Designing an antibody against a Bacillota DUF3791 protein

A lone cysteine sits between an isoleucine and an acidic stretch on the helical surface of our target, a DUF3791 domain-containing protein from Bacillota. The binder facing it is an antibody Fv. Every complex here is a computed model, and every binding outcome is a prediction rather than a measurement.

The target sequence is: MSEKEEILFMQTRLIRLAAEEWKLSMDKVLSLFKQAKVLDYIEKAYGIFHCEGDEAVLQDVEEYIDSKGLKIHA

The starting design is: VH: EVQLVESGGGLVQPGGSLRLSCAASGFDFEYFKIHWVRQAPGKGLEWVASIRAVGDVISYADSVKGRFTISADTSKNTAYLQMNSLRAEDTAVYYCARLLTYISEAARGLGDIFGGYWGQGTLVTVSS VL: DIQMTQSPSSLSASVGDRVTITCRASQSIKDFLAWYQQKPGKAPKLLIYSASYLPSGVPSRFSGSRSGTDFTLTISSLQPEDFATYYCQQKRGSPVTFGQGTKVEIK

Predicted complex (target, then binder):
């Protein structure tokens, strides 16, 4: 599996995990991810993220979204 | 070899400013979260701020928000802590660090590569 | 914020003793916990990550465990170089928080 494909799978898993953990609809998760450019962040940080595990990556993504001035539970 | 070296500490009056530097080497600086952690004389460890240059992910402790600014220059592999409006309670040794808290079970053999590394610390004294 | 309550604040022990230090998290942090050792005048040194895993070079007399929100650092047989202050640290989210520290002194 190429690194590009592995990144896509992580991005997909994080969308699903975020909806589950944040108790938000997929539409709201996708909107937040688009506004903060979360998929790009995951791609750029993949070298670290693939070692941390999905739950730890989601917490990093929460911090990233907050640092952009966005609120997950507005 | 991973190294973190702090500099910029010194004696300053209340209300003054200092800029601390954390020079990093031996790793891909921009991808790792760099933390500032301080320790007042005879006291425990207190997290201050963090930055990951990739993504420009910045966080601050409530005790320093609005007074301290963390930044990074990836061309110099250096993080900075700009400390303004300093108070006596900011007196501490300031460490820069890569913190290692968790690695997934599948990657735990890599703990040495992602291991926690601390600089030697730089002393900031805020006193009249 | 997640608070880490560390106990005891200090203890006295002899070489060869079994020493146990506890941290309690104010809410679930799963295994997102590290233990540090700090000797006077030195930076902290990582002993345990992911609640129970030892980095290379850390002696096997150190171990970590978790039960719910309670975390334990154990030194099975205290050595002279183990007299230090120990801290737990969580990073389930921001802010990062440390326990208050446990000073281990020679009896």
């Amino acid at each position: 599996m190429s690194e590009k494909e592995e990144i896509l799978f992580m991005q997909t898993r994080l969308i699903r995990l975020a909806a589950e953990e944040w108790k938000l609809s997929m539409d709201k998760v996708l909107s937040l991810f688009k506004q903060a450019k979360v998929l790009d962040y995951i791609e750029k940080a993949y070298g670290i993220f693939h070692c941390e595990g999905d739950e730890a990556v989601l917490q990093d993504v929460e911090e990233y979204i907050d640092s952009k001035g966005l609120k997950i539970h507005a | 070899e991973v190294q973190l070296v702090e500099s910029g500490g010194g004696l300053v009056q209340p209300g003054g400013s200092l800029r601390l530097s954390c020079a990093a080497s031996g790793f891909d600086f921009e991808y790792f979260k760099i933390h500032w952690v301080r320790q007042a004389p005879g006291k425990g460890l207190e997290w201050v701020a963090s930055i990951r240059a990739v993504g420009d992910v910045i966080s601050y402790a409530d005790s320093v928000k609005g007074r301290f600014t963390i930044s990074a220059d990836t061309s110099k592999n250096t993080a900075y802590l700009q400390m303004n409006s300093l108070r006596a309670e900011d007196t501490a040794v300031y460490y820069c660090a890569r913190l290692l808290t968790y690695i997934s079970e599948a990657a735990r053999g890599l703990g040495d590569i992602f291991g926690g590394y601390w600089g030697q610390g730089t002393l900031v004294t805020v006193s009249s | 914020d997640i608070q880490m309550t560390q106990s005891p604040s200090s203890l006295s022990a002899s070489v060869g003793d079994r020493v146990t230090i506890t941290c309690r998290a104010s809410q679930s942090i799963k295994d997102f916990l590290a233990w540090y050792q700090q000797k006077p005048g030195k930076a902290p040194k990582l002993l345990i990550y992911s609640a129970s895993y030892l980095p290379s070079g850390v002696p096997s007399r150190f171990s970590g465990s978790r039960s719910g929100t309670d975390f334990t650092l154990t030194i099975s047989s205290l050595q002279p170089e183990d007299f230090a202050t120990y801290y737990c640290q969580q990073k389930r989210g921001s802010p990062v928080t440390f326990g208050q520290g446990t000073k281990v002194e020679i009896k």

Numbering runs sequentially along each chain, without an antibody scheme, and numbered residues with no heavy-chain or light-chain label belong to the target. Each mutant is made from, and compared with, the working design, meaning the best so far.

We begin with heavy-chain valine 54 to isoleucine, a mutant classed as neutral in predicted affinity. Either side chain rests against target Tyr41, Lys44 and Ala45 from CDR-H2, so the extra carbon seems to fit without reaching anything new. Valine stays.

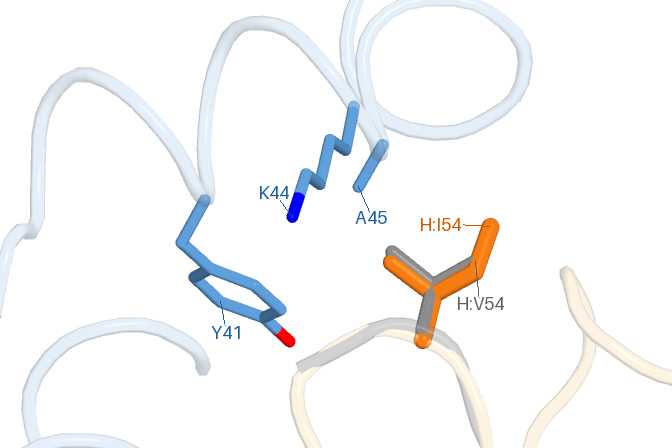
Heavy-chain valine 54 to isoleucine beside Tyr41, Lys44 and Ala45, with the old side chain gray, the new orange and target residues blue. In every panel, a dashed line is a polar contact in that particular model; the discussion ignores those that don't recur across predictions.

With heavy-chain phenylalanine 32 to tyrosine and heavy-chain phenylalanine 114 to leucine, the binder likely ranks alongside the working design. Tyrosine preserves the CDR-H1 ring against Ile48, while the smaller leucine in CDR-H3 keeps Cys51 but lets go of Ile48. The pair appears tolerated, but is not kept.

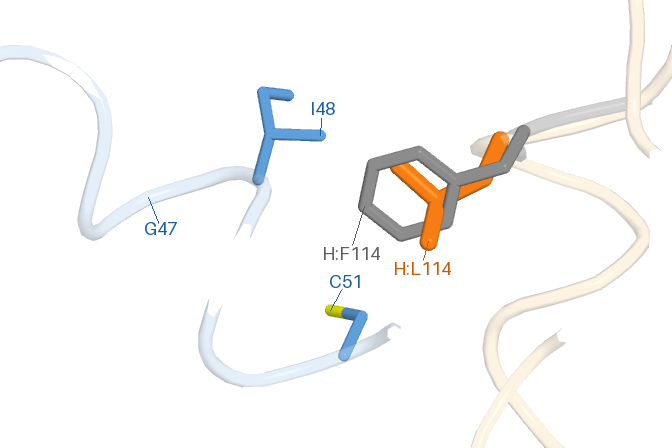
Heavy-chain phenylalanine 114 to leucine, near target Gly47, Ile48 and Cys51.

With heavy-chain tyrosine 102 to lysine and light-chain serine 94 to alanine introduced, predicted affinity holds steady. The tyrosine only grazes Glu52 and Ala56, whereas lysine forms a salt bridge with Glu55. However, light-chain Lys30 loses its own bridge to Glu55, suggesting a mere exchange of partners. Alanine, like serine, hardly reaches Glu63. Neither mutation is retained.

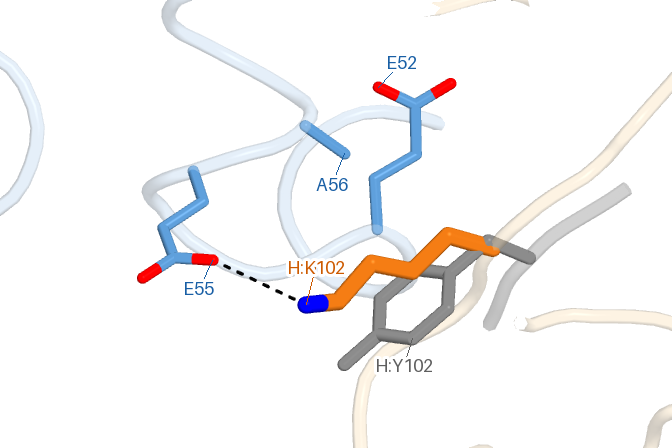
Heavy-chain tyrosine 102 to lysine, near target Glu52, Glu55 and Ala56.

The next mutant combines heavy-chain tyrosine 31 to tryptophan, arginine 52 to asparagine and serine 104 to histidine with light-chain phenylalanine 32 to glutamine; it is predicted to be affinity-reducing. The pose shifts, and tryptophan loses the tyrosine's packing against Lys44 and Ile48. Asparagine replaces the salt bridge to Asp60 with a hydrogen bond, histidine trades Cys51 for His50 and Glu52, and glutamine hydrogen-bonds to Glu55 but leaves Ala56 and Gln59. No single mutation can be blamed.

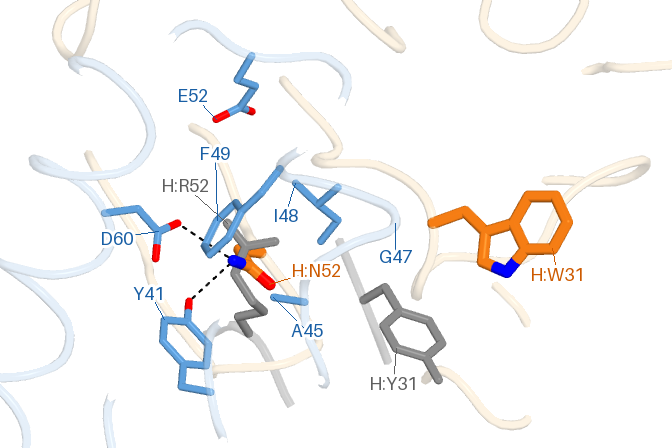
Heavy-chain arginine 52 to asparagine and tyrosine 31 to tryptophan, around target Tyr41, Ile48 and Asp60.

With the heavy-chain mutations tyrosine 31 to phenylalanine, valine 54 to alanine, glycine 55 to leucine and serine 104 to threonine, the binder likely ranks far below the working design. No reliable pose emerges, so new contacts cannot explain why. The original glycine hydrogen-bonds to Lys68 through its backbone and the serine to the backbone of Cys51, interactions that may depend on precise loop shape.

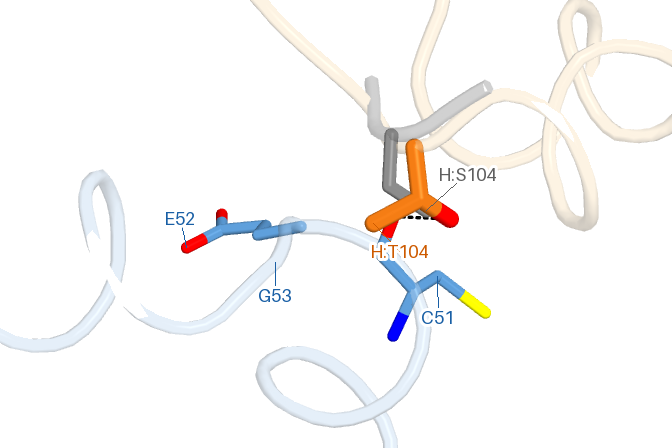
Heavy-chain serine 104 to threonine, near target Cys51, Glu52 and Gly53.

With heavy-chain lysine 33 to glutamine introduced, predicted affinity rises sharply. This CDR-H1 lysine forms salt bridges with Asp60 and Glu63; glutamine simply hydrogen-bonds to Glu63. Notice that heavy-chain Arg52 and light-chain Lys91 already pair with those acids, so another positive charge may cost more in crowding and lost hydration than it repays. Other contacts rearrange too, with heavy-chain Tyr31 gaining Ala45 and heavy-chain Val54 losing Tyr41. Glutamine joins the working design.

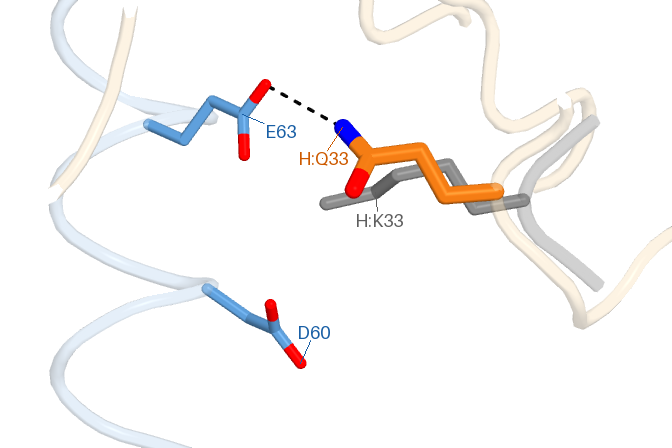
Heavy-chain lysine 33 to glutamine, facing target Asp60 and Glu63.

The mutant pairing heavy-chain leucine 110 to arginine with light-chain phenylalanine 32 to arginine is predicted to be affinity-enhancing. The CDR-L1 arginine turns packing against Gln59 into a hydrogen bond, plausibly suiting this polar patch. The CDR-H3 arginine gives up the leucine's contact with Cys51, which heavy-chain Ile113 now touches. We cannot divide the credit, and both mutations are carried forward.

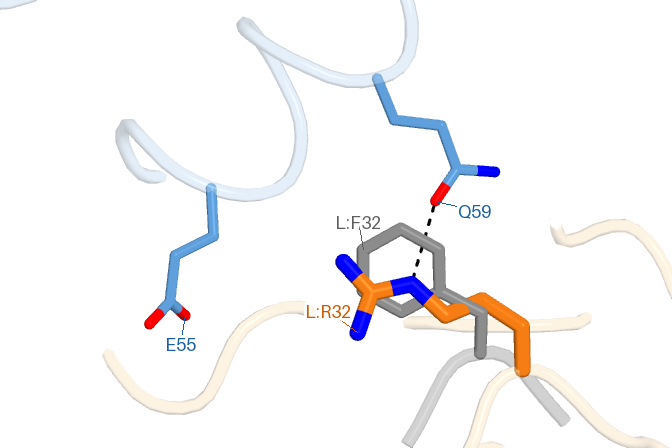
Light-chain phenylalanine 32 to arginine, near target Glu55 and Gln59.

With heavy-chain phenylalanine 32 to serine, the binder likely ranks far below the working design. The ring lies against Ile48, whereas small, polar serine finds no lasting partner. Since tyrosine is tolerated in the earlier pair, a reasonable inference is that this position needs an aromatic ring to cover the hydrophobic Ile48.

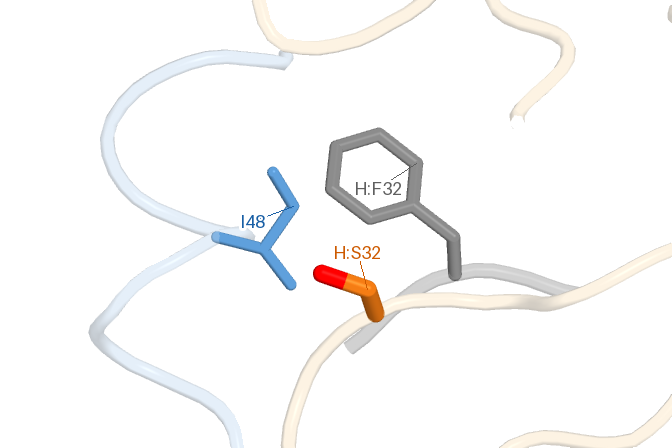
Heavy-chain phenylalanine 32 to serine, beside target Ile48.

With heavy-chain isoleucine 113 to lysine introduced, modeled affinity falls. Packing against Cys51 disappears, and the lysine makes no stable contact in return. Light-chain Arg92 also loses Gln59 and Glu62. Even against an acidic target, a positive charge seems a poor replacement for nonpolar packing.

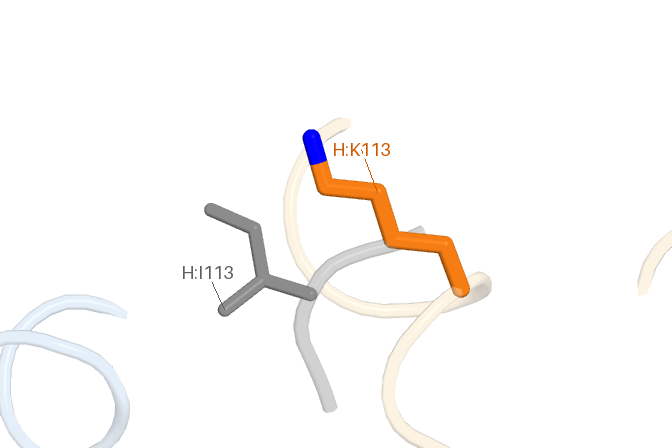
Heavy-chain isoleucine 113 to lysine, with the old binder overlaid on the new pose and no target residue near enough to draw.

Heavy-chain valine 54 to phenylalanine with light-chain lysine 91 to serine gives a mutant predicted to be strongly affinity-reducing. Its pose is too uncertain to read. The ring may overfill the valine's place by Lys44 and Ala45, and serine cannot reproduce the lysine's salt bridge to Glu63, but both explanations are conjecture.

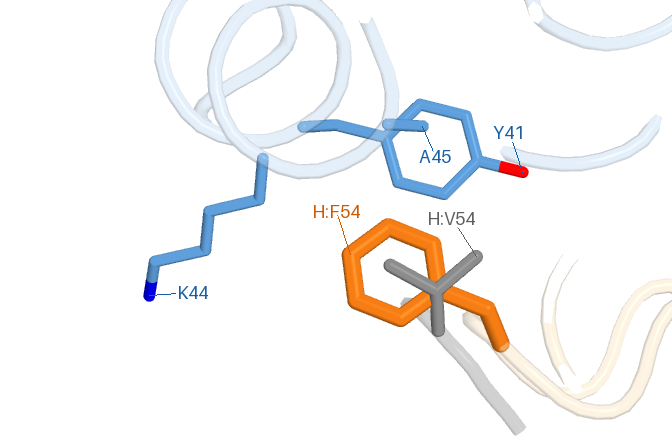
Heavy-chain valine 54 to phenylalanine, near target Tyr41, Lys44 and Ala45.

With heavy-chain tyrosine 31 to isoleucine, arginine 52 to isoleucine and aspartate 56 to asparagine, plus light-chain arginine 92 to leucine, the binder likely ranks far below the working design. Replacing the arginines removes salt bridges to Asp60 and Glu62. The tyrosine's spread over Ala45, Gly47 and Ile48 shrinks to Gly47, while asparagine remains peripheral. Lost charge pairing and lost packing may both contribute.

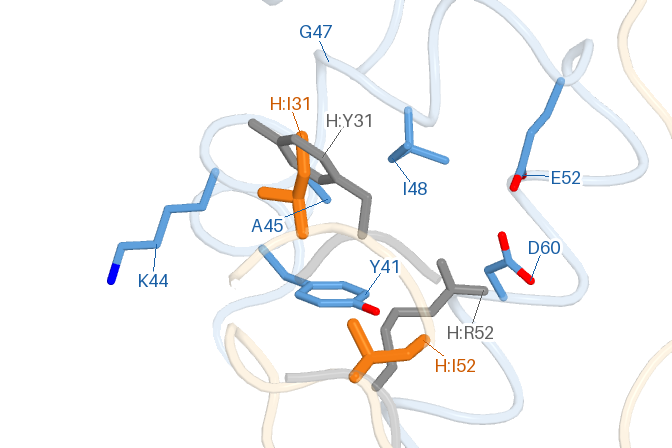
Heavy-chain tyrosine 31 to isoleucine and arginine 52 to isoleucine, around target Tyr41, Ile48 and Asp60.

With heavy-chain glutamine 33 to arginine and heavy-chain valine 54 to phenylalanine introduced, predicted affinity drops steeply. Arginine restores the bridges to Asp60 and Glu63, and phenylalanine gains Tyr41 but loses Ala45. The binder shifts, and heavy-chain Tyr31 comes away from Ala45, Gly47 and Ile48. Either mutation could be responsible, but once again added salt bridges guarantee nothing.

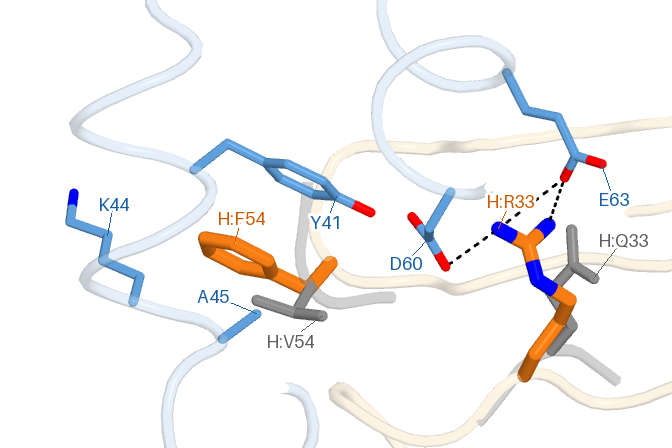
Heavy-chain valine 54 to phenylalanine and glutamine 33 to arginine, around target Tyr41, Lys44, Asp60 and Glu63.

Heavy-chain valine 57 to isoleucine is classed, by prediction, as affinity-reducing. Both CDR-H2 side chains nestle against Tyr41, Glu63 and Tyr64, while the hydrogen bond from heavy-chain Ser104 moves from the backbone of Glu52 to that of Gly53. The space may be tight, but the contacts offer no clear explanation.

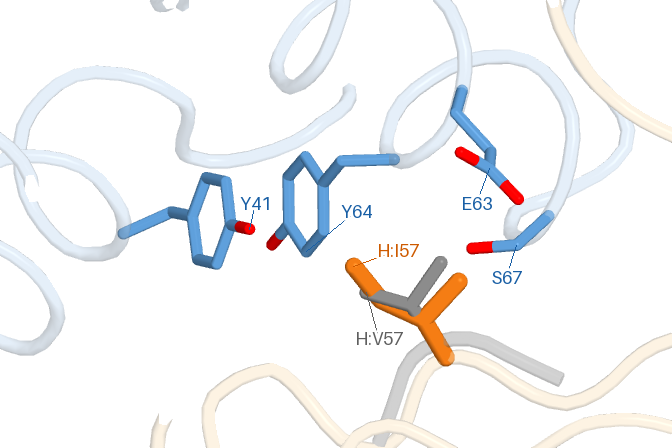
Heavy-chain valine 57 to isoleucine, among target Tyr41, Glu63, Tyr64 and Ser67.

With heavy-chain valine 54 to isoleucine and leucine 100 to isoleucine, plus light-chain proline 55 to glutamine and proline 95 to threonine, the binder likely ranks above the working design. Heavy-chain Ile54 adds Tyr41 to its packing against Lys44 and Ala45; the other mutated positions make no persistent target contact before or after. Light-chain Ser94 gains a hydrogen bond to Asp66, perhaps because replacing the adjacent proline relaxes CDR-L3, while light-chain Arg92 loses its bond to Gln59. Remember that heavy-chain Ile54 alone is neutral in the starting design, so credit belongs to the set. All four are carried forward.

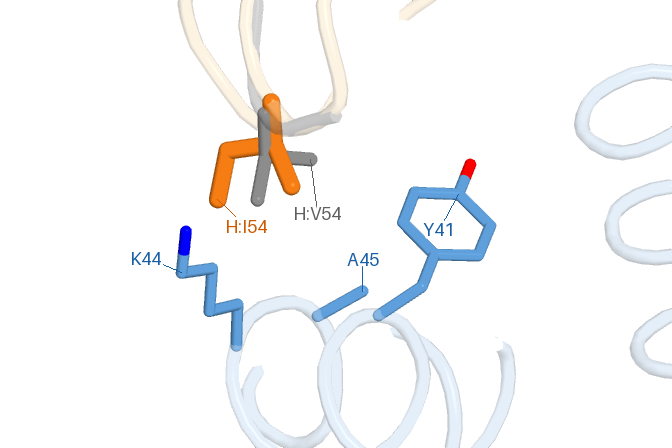
Heavy-chain valine 54 to isoleucine, near target Tyr41, Lys44 and Ala45.

With heavy-chain phenylalanine 32 to leucine and heavy-chain isoleucine 113 to tyrosine introduced, computed affinity falls sharply. Leucine fails to hold Ile48, and tyrosine loses even the isoleucine's now faint contact with Ile48 and Cys51. The pose moves, separating heavy-chain Gln33 from Glu63. This fits the proposed need for a ring at heavy-chain position 32, without isolating it.

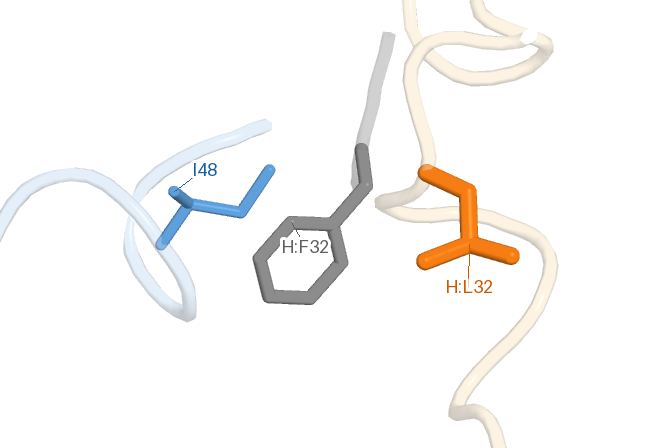
Heavy-chain phenylalanine 32 to leucine, beside target Ile48.

The mutant with heavy-chain isoleucine 54 to leucine and heavy-chain aspartate 56 to phenylalanine is expected to be affinity-reducing. Leucine keeps Lys44 and Ala45, but both it and heavy-chain Val57 lose Tyr41. Phenylalanine, like aspartate, only brushes Ser67 and Lys68, so its hydrophobic surface probably buys little.

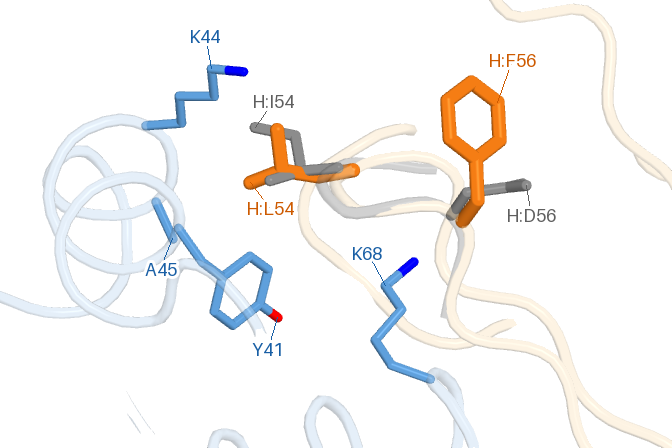
Heavy-chain isoleucine 54 to leucine and aspartate 56 to phenylalanine, near target Tyr41, Lys44, Ala45 and Lys68.

With heavy-chain tyrosine 31 to tryptophan, isoleucine 54 to leucine and alanine 107 to lysine, plus light-chain serine 94 to leucine, the binder likely ranks far below the working design. In a shifted pose, tryptophan loses Ala45 and Ile48, lysine loses the alanine's packing against Glu52, and the light-chain leucine leans on Glu63 instead of bonding to Asp66. Heavy-chain Leu54 keeps Tyr41 this time, so leucine does not inevitably break that contact.

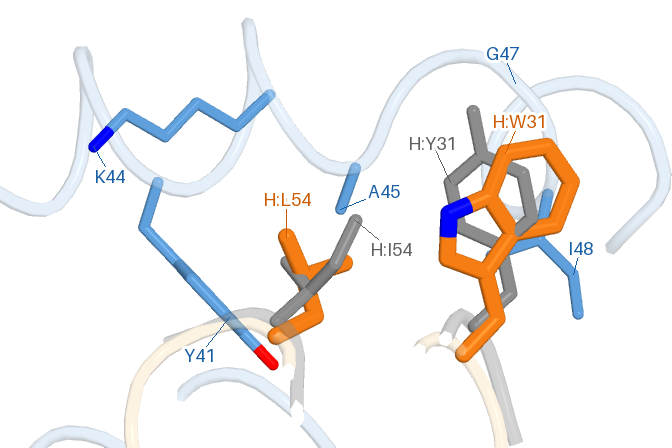
Heavy-chain isoleucine 54 to leucine and tyrosine 31 to tryptophan, around target Tyr41, Ala45, Gly47 and Ile48.

With heavy-chain serine 59 to threonine and phenylalanine 114 to leucine introduced alongside light-chain lysine 91 to phenylalanine and glycine 93 to tyrosine, predicted affinity falls steeply. There is no dependable pose to interpret. The original serine and glycine only skim Glu63, and heavy-chain Phe114 covers Ile48, Cys51 and Glu52. Because leucine there is tolerated earlier, suspicion leans toward added CDR-L3 bulk or removal of the lysine's bridge to Glu63.

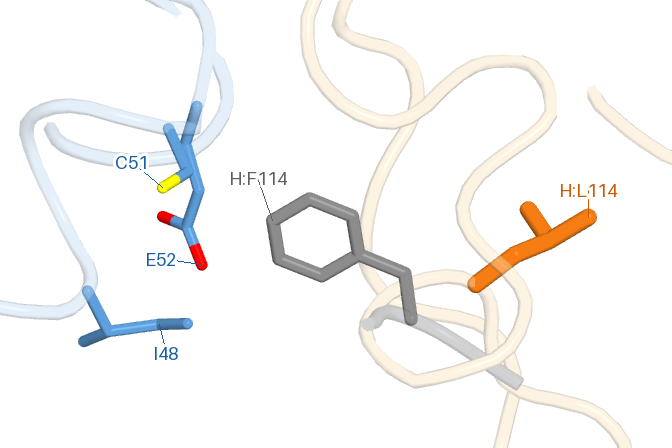
Heavy-chain phenylalanine 114 to leucine, near target Ile48, Cys51 and Glu52.

The best design overall carries heavy-chain Gln33, Ile54, Ile100 and Arg110, with light-chain Arg32, Gln55 and Thr95. It is predicted to bind far better than the start, with a confidently modeled interface.

Its sequence is: VH: EVQLVESGGGLVQPGGSLRLSCAASGFDFEYFQIHWVRQAPGKGLEWVASIRAIGDVISYADSVKGRFTISADTSKNTAYLQMNSLRAEDTAVYYCARLITYISEAARGRGDIFGGYWGQGTLVTVSS VL: DIQMTQSPSSLSASVGDRVTITCRASQSIKDRLAWYQQKPGKAPKLLIYSASYLQSGVPSRFSGSRSGTDFTLTISSLQPEDFATYYCQQKRGSTVTFGQGTKVEIK

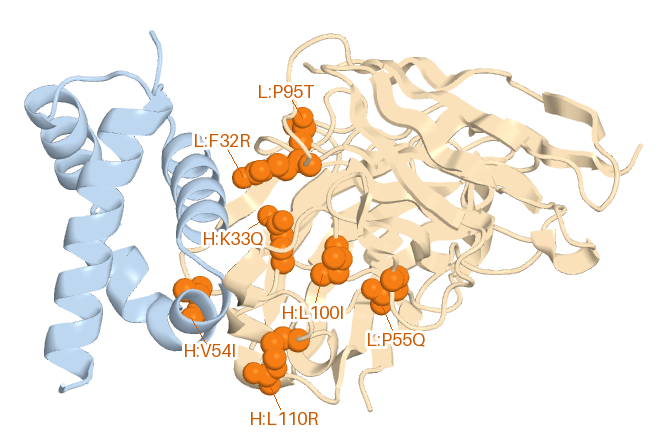
The whole final complex, with the target pale blue, the binder pale orange and side chains that differ from the start as orange spheres.

The predictions favor aromatic cover around target Ile48 and Cys51, supplied by heavy-chain Tyr31, Phe32 and Phe114, with the clearest case for a ring at heavy-chain position 32. Nearby, heavy-chain position 113 prefers isoleucine to lysine. Around target Tyr41, they favor compact branched side chains: isoleucine or valine at heavy-chain position 54, and valine at heavy-chain position 57.

Along the acidic helix, they favor selectively placed charge. Heavy-chain Arg52 pairs with Asp60, light-chain Lys91 with Glu63 and light-chain Arg92 with Glu62, while heavy-chain position 33 does best as neutral glutamine. Light-chain Arg32 and Ser94 add hydrogen bonds to target Gln59 and Asp66. The models argue against a positive charge at heavy-chain position 33 and, on evidence from combined mutations only, against removing those salt bridges or putting bulkier rings at heavy-chain positions 31 and 54.